# A nanobody against heat shock protein HspQ

The target, HspQ from Pseudomonadota: MQYRQAKYAIGQIVQHRYLGYRGVIVDVDYAYALDQAVLNEVNANLSNEGKPPLEADQPFYVILSGDTQDHLYISEVNLRDYDDFLDVDHEEIPQYFQSVEQGHYVPKFSVH

The starting nanobody, numbered sequentially along its chain: QVQLVESGGGLVQVGGSLRLSCVVSGSIFDFGSVGWYRQAPGKRREMVADITTGGSPRYAGSVKGRFTISRDNAKKTSYLQMNNVKPEDTGVYYCRLLSFLAYWGQGTQVTVSS

A model of the two together, with the target as the first chain:
């Protein structure tokens, strides 16, 4: 079995380890799935700061953040658990989740 | 390398108009929201407006109805149209791209004079 494990689940509230923004996970890519040129640009800045690159071979998460009303695409290494039960205020929440229960968003079930 | 460069700042009379630009290097622009922030001397940096990757804007209450944020993905540029400016709009205006990380420009000065 060659499945990558993701540390965080859809509906989980997480926080950006360095920026402090928090949000709810709506999707996961088990490895980097966007344009490689974009990752190279990010890693050039990290190198200039003396920091290690973001590895493509890790999960990347699509996150709804209350701070921006946008989707964020964040690597697993840059996330941490968020233990506060403060809800995420994002207008797209009802498109993905049917309810929130004790700080965890319950996904809508989609069967086709 | 990701870089943000603001331009268009300067001196503007009360009630006048000014358009700020923020050019972002690289394709990361297409994957990040853009925010405009301002800082007056002795005050905290405050959000003025932001705009999602899909073009949905938000505004601080103090500028709503007077300022318009937009983005042109082909030019990798965000614009802040400032109309009917007031003395309290004076400050250094910063562009921010929020994507994988946060990226900031160096700022452009706006001074509103009577």
């Amino acid at each position: 079995m060659q499945y990558r494990q993701a540390k965080y689940a859809i509906g989980q509230i997480v926080q950006h380890r360095y920026l402090g923004y928090r949000g709810v996970i709506v999707d996961v890519d088990y490895a980097y799935a966007l344009d490689q040129a974009v990752l190279n640009e990010v890693n050039a800045n990290l190198s200039n700061e003396g920091k290690p690159p973001l590895e493509a071979d890790q999960p990347f998460y699509v996150i709804l953040s209350g701070d921006t009303q946008d989707h964020l695409y964040i690597s697993e290494v840059n996330l941490r658990d968020y233990d506060d039960f403060l809800d995420v205020d994002h207008e797209e929440i009802p498109q993905y989740f049917q309810s929130v229960e004790q700080g965890h968003y319950v996904p809508k079930f989609s069967v086709h | 390398q990701v870089q943000l460069v603001e331009s268009g700042g300067g001196l503007v009379q009360v009630g006048g108009s000014l358009r700020l630009s923020c050019v972002v290097s690289g394709s990361i622009f297409d994957f990040g929201s853009v925010g405009w922030y301002r800082q007056a001397p002795g005050k905290r940096r405050e959000m003025v407006a932001d705009i999602t990757t899909g073009g949905s804007p938000r505004y601080a209450g103090s500028v709503k109805g007077r300022f318009t944020i937009s983005r042109d993905n082909a030019k990798k540029t965000s614009y802040l149209q400032m109309n009917n400016v007031k003395p309290e709009d004076t400050g250094v205006y910063y562009c921010r791209l929020l994507s994988f990380l946060a990226y900031w420009g160096q700022g452009t000065q706006v001074t509103v004079s009577s």

Every structure and outcome here is computed, so binding is a model's prediction rather than a measurement.

## CDR contacts with helix, strands and loop

What happens when the nanobody takes p.Ile28Leu/p.Leu98Ile? The candidate ranks about level with the starting design, which remains the parent sequence. In CDR1, Ile28 rests against the target's helical Val38 and makes a backbone hydrogen bond to Glu41, whereas leucine meets Val42 instead. In CDR3, isoleucine at 98 keeps the target's Tyr21 and Thr68 but loses Leu72. A level result could conceal opposing effects.

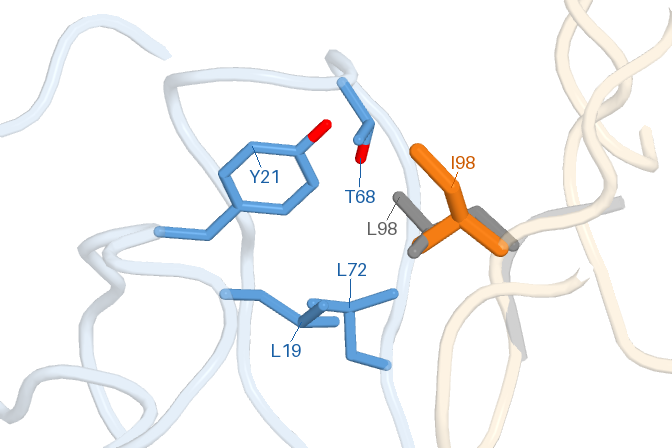
The p.Leu98Ile replacement beside Tyr21, Thr68 and Leu72, with the old side chain gray, the new one orange and target residues blue. The close-ups each come from a single predicted structure, whose polar contacts are dashed; a bond that most other predictions lack is treated as absent in the text.

Does one methyl group matter, as in p.Thr52Ser? Predicted binding is weaker. Thr52 in CDR2 sits against Asp70 in a target loop, while serine only grazes Gln69 and Asp70. The binder's Ser33 also loses Asp70, and Ile28 loses Val38, so the methyl may help seat more than its own residue.

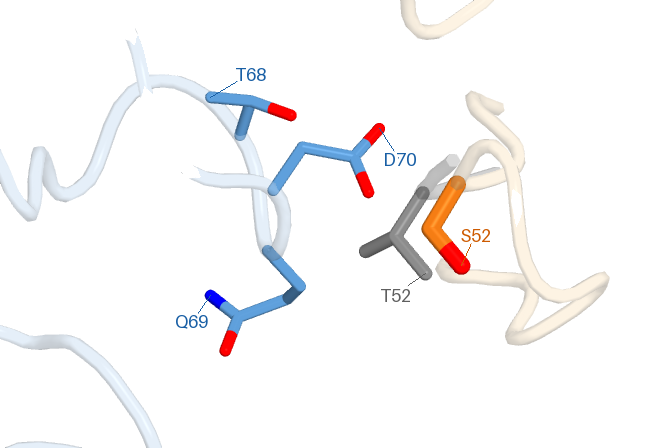
The p.Thr52Ser replacement near the target's Gln69 and Asp70.

How does CDR3 fare with p.Arg96Tyr/p.Leu98Tyr? It ranks lower. Arg96 hydrogen-bonds to the target's Tyr21, but tyrosine finds no lasting partner. At 98, the ring keeps Tyr21 and gives up Thr68 and Leu72. Rigid rings may fit poorly here, though either replacement could be responsible.

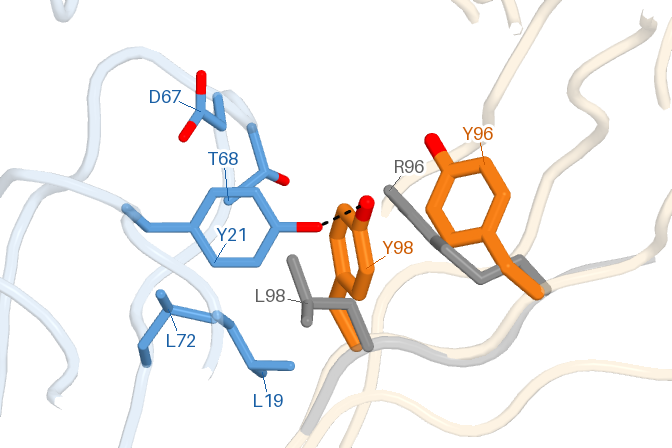
The p.Arg96Tyr/p.Leu98Tyr pair near the target's Tyr21, Thr68 and Leu72.

## Position 58 and the target's loop

Can leucine stand in for arginine in p.Arg58Leu? The candidate ranks below the parent sequence. From CDR2, Arg58 hydrogen-bonds to the backbone of the target's Asp67 and lies along Thr68 and Gln69. Leucine holds none of these, probably because it is too short and nonpolar for this loop.

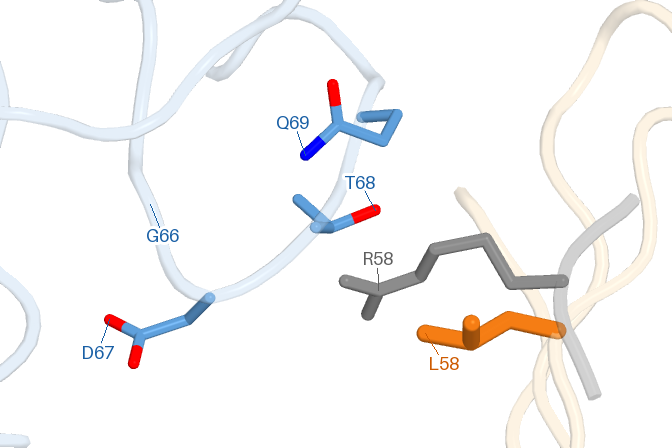
The p.Arg58Leu replacement facing the target's Asp67, Thr68 and Gln69.

What about p.Arg58Gly/p.Leu101Ile? Predicted binding is far weaker, and the model cannot place the nanobody reliably. Glycine removes the side chain that reaches the target's loop, while isoleucine reshapes the CDR3 residue that touches the target's Leu46. Their separate costs are unknown.

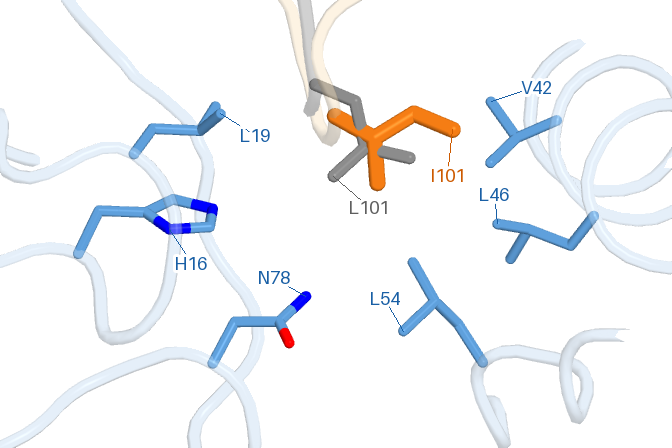
The p.Leu101Ile replacement near the target's Leu19, Val42 and Leu46.

## CDR1 and the target's helix

Where does p.Gly26Asp/p.Phe31Gln leave CDR1? Much lower in rank, with no dependable docking. In the parent sequence, Gly26 skims the target's Glu41 and Phe31 covers Val38. Aspartate could repel the glutamate, and glutamine offers valine a less hydrophobic partner, but both explanations are inferences.

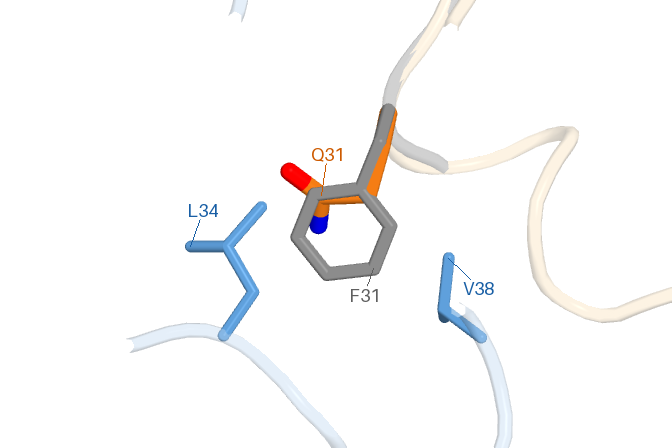
The p.Phe31Gln replacement, laid onto the earlier pose, beside the target's Leu34 and Val38.

And what of p.Phe31Asn/p.Tyr103Gly? Predicted binding drops sharply, and the pose is uncertain. The ring against the target's Val38 gives way to a small amide. Tyr103 in CDR3 only brushes the target's Val42 and Asn45, although it might also support its own loop in a way glycine cannot.

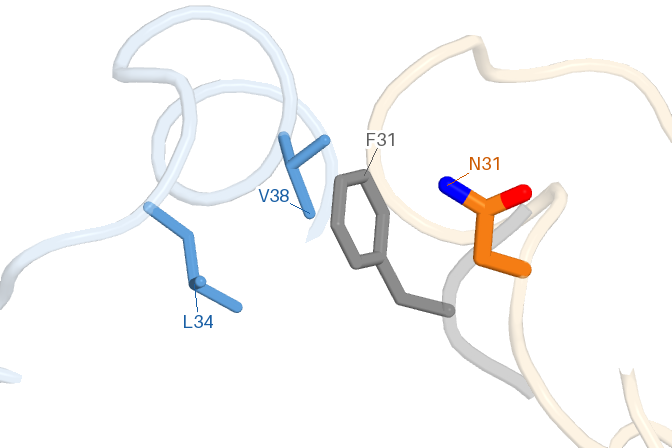
The p.Phe31Asn replacement, superimposed on the earlier pose, near the target's Leu34 and Val38.

How does p.Gly26Thr/p.Arg58Gln compare? It ranks far lower, without a trustworthy complex. Threonine adds bulk near the target's Glu41 and restricts the backbone more than glycine does. Glutamine can donate a hydrogen bond, but may fall short of the target's Asp67.

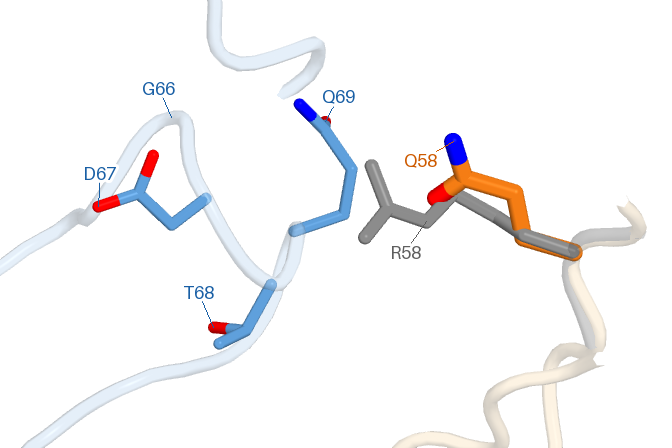
The p.Arg58Gln replacement, overlaid on the earlier pose, opposite the target's Asp67, Thr68 and Gln69.

## CDR3 and the flanking contacts

What does p.Leu98Ile do alone? Predicted binding is stronger, and this candidate becomes the parent sequence. Leucine touches the target's Tyr21, Thr68 and Leu72, while isoleucine here keeps only Tyr21, so the contacts do not explain the gain. The result suggests that p.Ile28Leu offset a benefit in the first candidate.

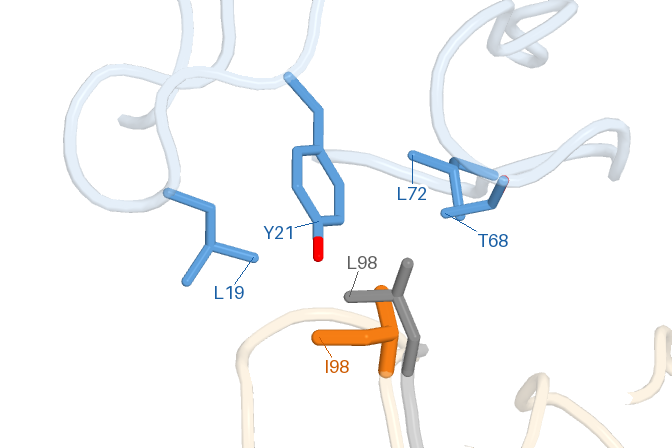
The p.Leu98Ile replacement among the target's Tyr21, Thr68 and Leu72.

Does p.Ser27Asn make a difference in CDR1? The rank hardly moves, and the parent sequence keeps serine. Both residues hydrogen-bond to the target's Glu41 through their backbone, which probably explains the tolerance.

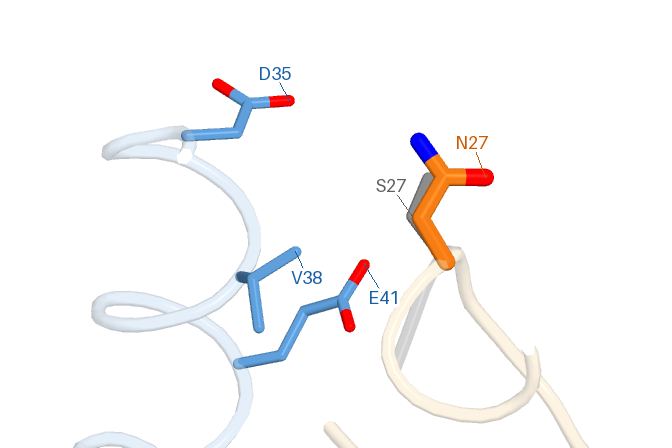
The p.Ser27Asn replacement near the target's Val38 and Glu41.

What follows from the charge changes in p.Arg58Glu/p.Ile98Lys? Much weaker predicted binding, with no settled pose. Glutamate cannot donate arginine's hydrogen bond and brings negative charge toward the target's Asp67. Lysine puts a charge where a hydrophobic side chain meets the target's Tyr21. Either could be costly.

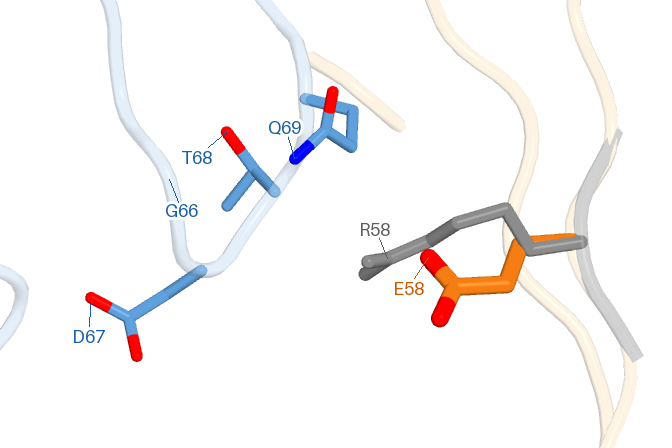
The p.Arg58Glu replacement, set on the earlier pose, facing the target's Asp67, Thr68 and Gln69.

How does the tip of CDR3 respond to p.Phe100Tyr/p.Leu101Phe? The candidate falls far below the parent sequence, and its placement is unreliable. Phe100 nestles among the target's Tyr32, Val38, Val42, Phe60 and Tyr73, with a backbone hydrogen bond to His16. An added hydroxyl may be hard to accommodate there. The ring replacing Leu101 beside the target's Leu46 arrives at the same time, so neither can be singled out.

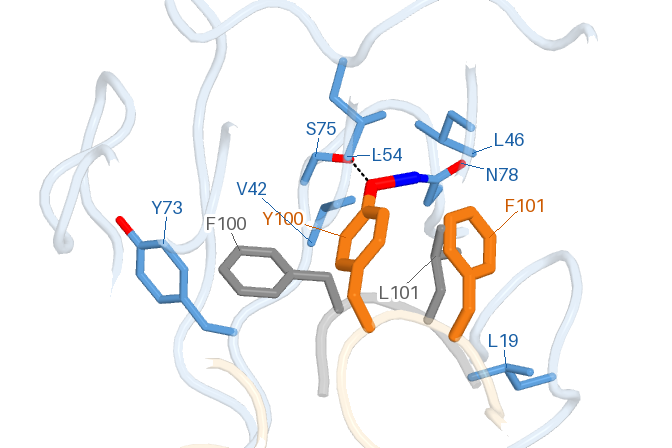
The p.Phe100Tyr/p.Leu101Phe pair near the target's Val42, Leu46 and Tyr73.

Where does p.Thr52Asn/p.Ile98Leu land? It ranks lower. Leu98 regains the target's Thr68 and Leu72, but Asn52, like serine before it, only skims Gln69 and Asp70. The binder's Thr53 also stops resting against Asp70, and Phe100 loses Phe60. Since the candidate undoes an earlier gain at 98, asparagine cannot take all the blame.

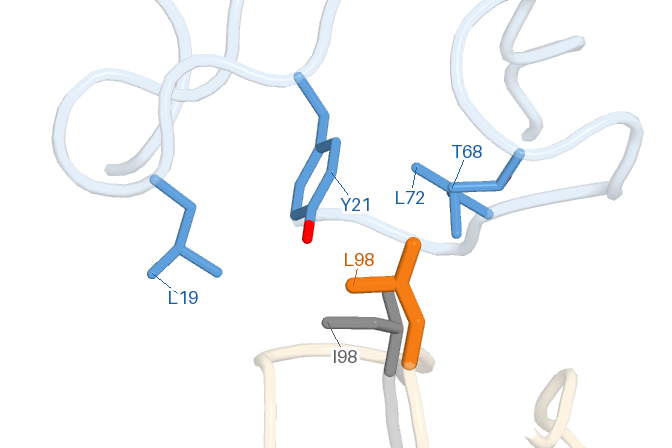
The p.Ile98Leu replacement beside the target's Tyr21, Thr68 and Leu72.

What is the effect of p.Ser33Asp/p.Tyr103Ser? Predicted binding is far weaker, and no convincing arrangement emerges. Ser33 in CDR1 lies against the target's Asp70, so aspartate would bring like charges together. Losing the Tyr103 ring near the target's helix may contribute too.

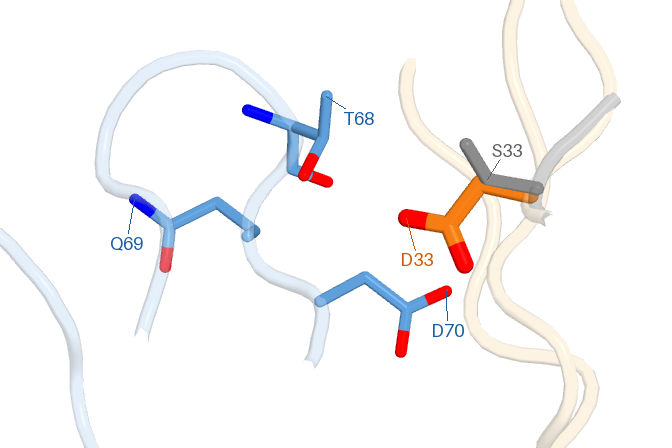
The p.Ser33Asp replacement, laid over the earlier pose, near the target's Thr68 and Asp70.

How about p.Ser99Asn/p.Ala102Ser in CDR3? This candidate ranks higher, and both replacements enter the parent sequence. Ser99 only grazes the target's strand from Leu72 to Ile74. Asparagine settles against Leu72 and Tyr73 and hydrogen-bonds to the Tyr73 backbone. Ser102 retains alanine's contact with the target's Leu19, while Phe100 loses Phe60. The new bond is a plausible source of the gain, but neither replacement is tested alone.

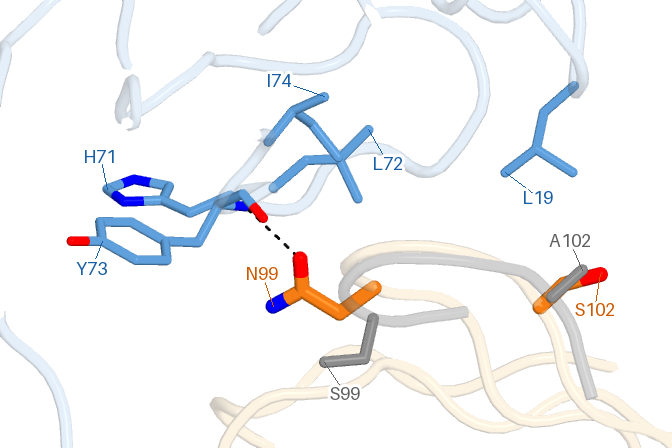
The p.Ser99Asn/p.Ala102Ser pair beside the target's Leu19, Leu72 and Tyr73.

## Around the target's helix and loop

Can leucines take the place of rings in p.Phe31Leu/p.Tyr103Leu? The candidate ranks much lower and cannot be docked with confidence. In the current parent sequence, Phe31 meets the target's Leu34 and Val38, and Tyr103 meets Asn45. Leucine is still hydrophobic, which suggests that size or flat shape matters at one or both positions.

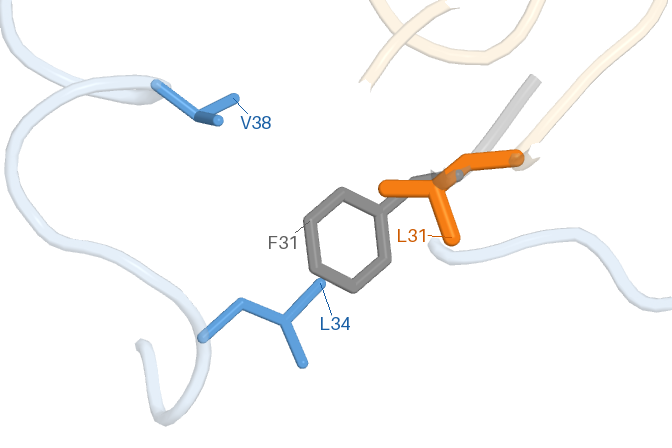
The p.Phe31Leu replacement near the target's Leu34 and Val38.

What does p.Thr52Tyr do in CDR2? Predicted binding weakens greatly, leaving the pose in doubt. Threonine fits against the target's Asp70, where a large ring may crowd the loop. Together with the serine and asparagine results, this points to a narrow preference for threonine's compact, branched shape.

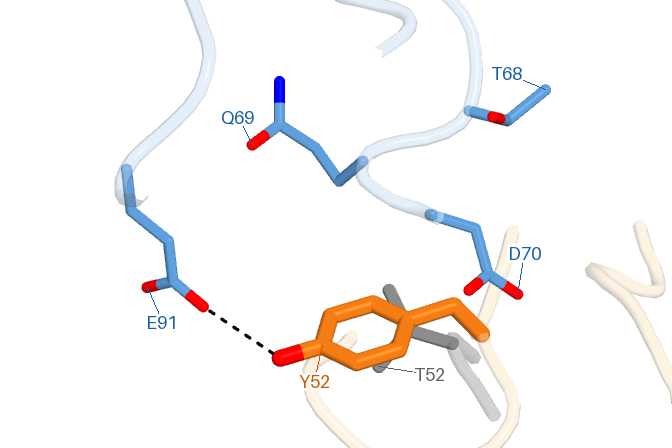
The p.Thr52Tyr replacement near the target's Gln69 and Asp70.

How does p.Ile28Asn/p.Arg58His perform? It ranks far lower, with no credible binding geometry. Asparagine removes the hydrophobic side chain that meets the target's Val38, and histidine lacks arginine's reach toward Asp67. Both changes could contribute.

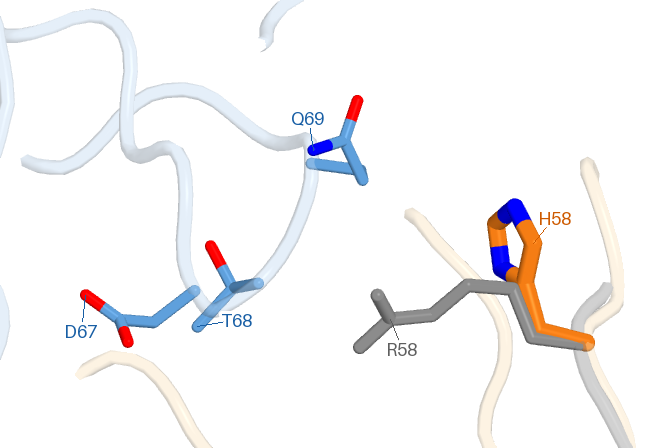
The p.Arg58His replacement, placed on the earlier pose, opposite the target's Asp67, Thr68 and Gln69.

What comes of p.Ile98Leu/p.Leu101Tyr? Predicted binding is stronger, and both replacements are carried forward. Where Leu101 touches only the target's Leu46, tyrosine also reaches His16, Leu19, Val42, Leu54 and Asn78, hydrogen-bonding to the last. Leu98 adds the target's Asp67 and Leu72 to isoleucine's Tyr21 and Thr68.

Elsewhere, the binder's Ser33 trades contact with Asp70 for a hydrogen bond to Thr68, and Thr52 gains Gln69. Arg58 and Arg96 lose their hydrogen bonds to the target. Tyr101 plausibly drives the gain by filling a partly hydrophobic hollow with a polar partner for its hydroxyl, but it is never tested alone.

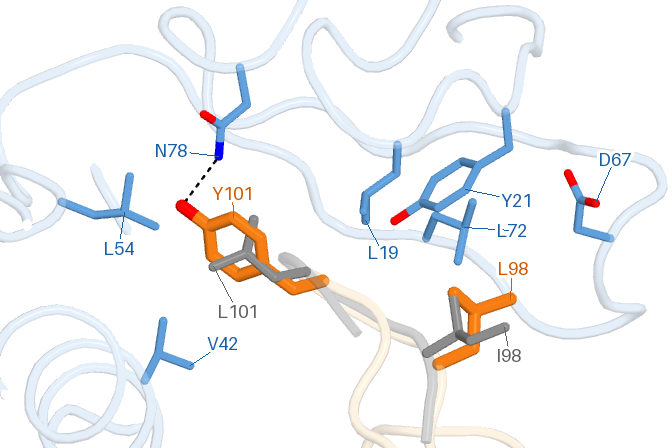
The p.Ile98Leu/p.Leu101Tyr pair among the target's Leu19, Tyr21, Val42, Leu54, Leu72 and Asn78.

## The interface as a whole

That last candidate is the best overall, ranking far above the start with a confidently predicted interface. Position 98 is back to leucine, so the net change is p.Ser99Asn/p.Leu101Tyr/p.Ala102Ser.

Its sequence is: QVQLVESGGGLVQVGGSLRLSCVVSGSIFDFGSVGWYRQAPGKRREMVADITTGGSPRYAGSVKGRFTISRDNAKKTSYLQMNNVKPEDTGVYYCRLLNFYSYWGQGTQVTVSS

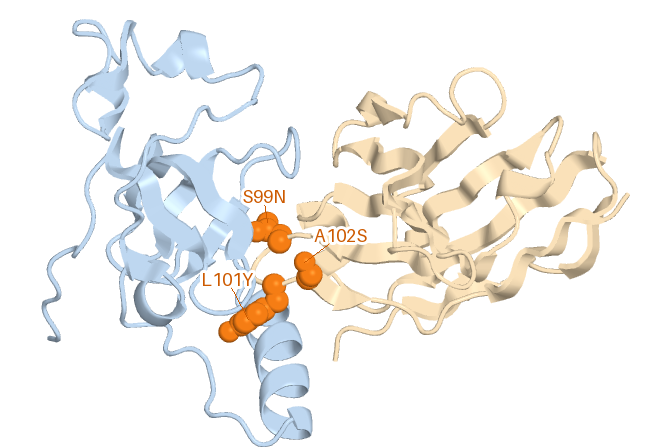
The final complex, with the target pale blue, the binder pale orange and side chains that differ from the start as orange spheres.

So what does HspQ want from a binder? In CDR3, the predictions favor phenylalanine at 100 against the target's Tyr32, Val38, Val42 and Tyr73, and tyrosine at 101 reaching Asn78. They favor asparagine at 99, paired with serine at 102, where the amide can meet the target's strand. Position 98 suits a branched hydrophobic residue against the target's Tyr21, with the choice of leucine or isoleucine apparently depending on its neighbors.

Along the target's helix, the predictions favor keeping the binder's Ile28 and Phe31 against Val38, and the backbone bonds from positions 27 and 28 to Glu41. At the target's acidic loop, they favor the binder's small Ser33, branched Thr52 and long Arg58, with Thr53 hydrogen-bonding to Asp70.

The clearest things to avoid are shrinking or greatly enlarging Thr52 and shortening Arg58. Evidence from paired replacements also argues, less firmly, against acidic residues facing the target's carboxylates, lysine or tyrosine at 98, a hydroxyl on Phe100, and loss of Gly26 or the rings at 31 and 103.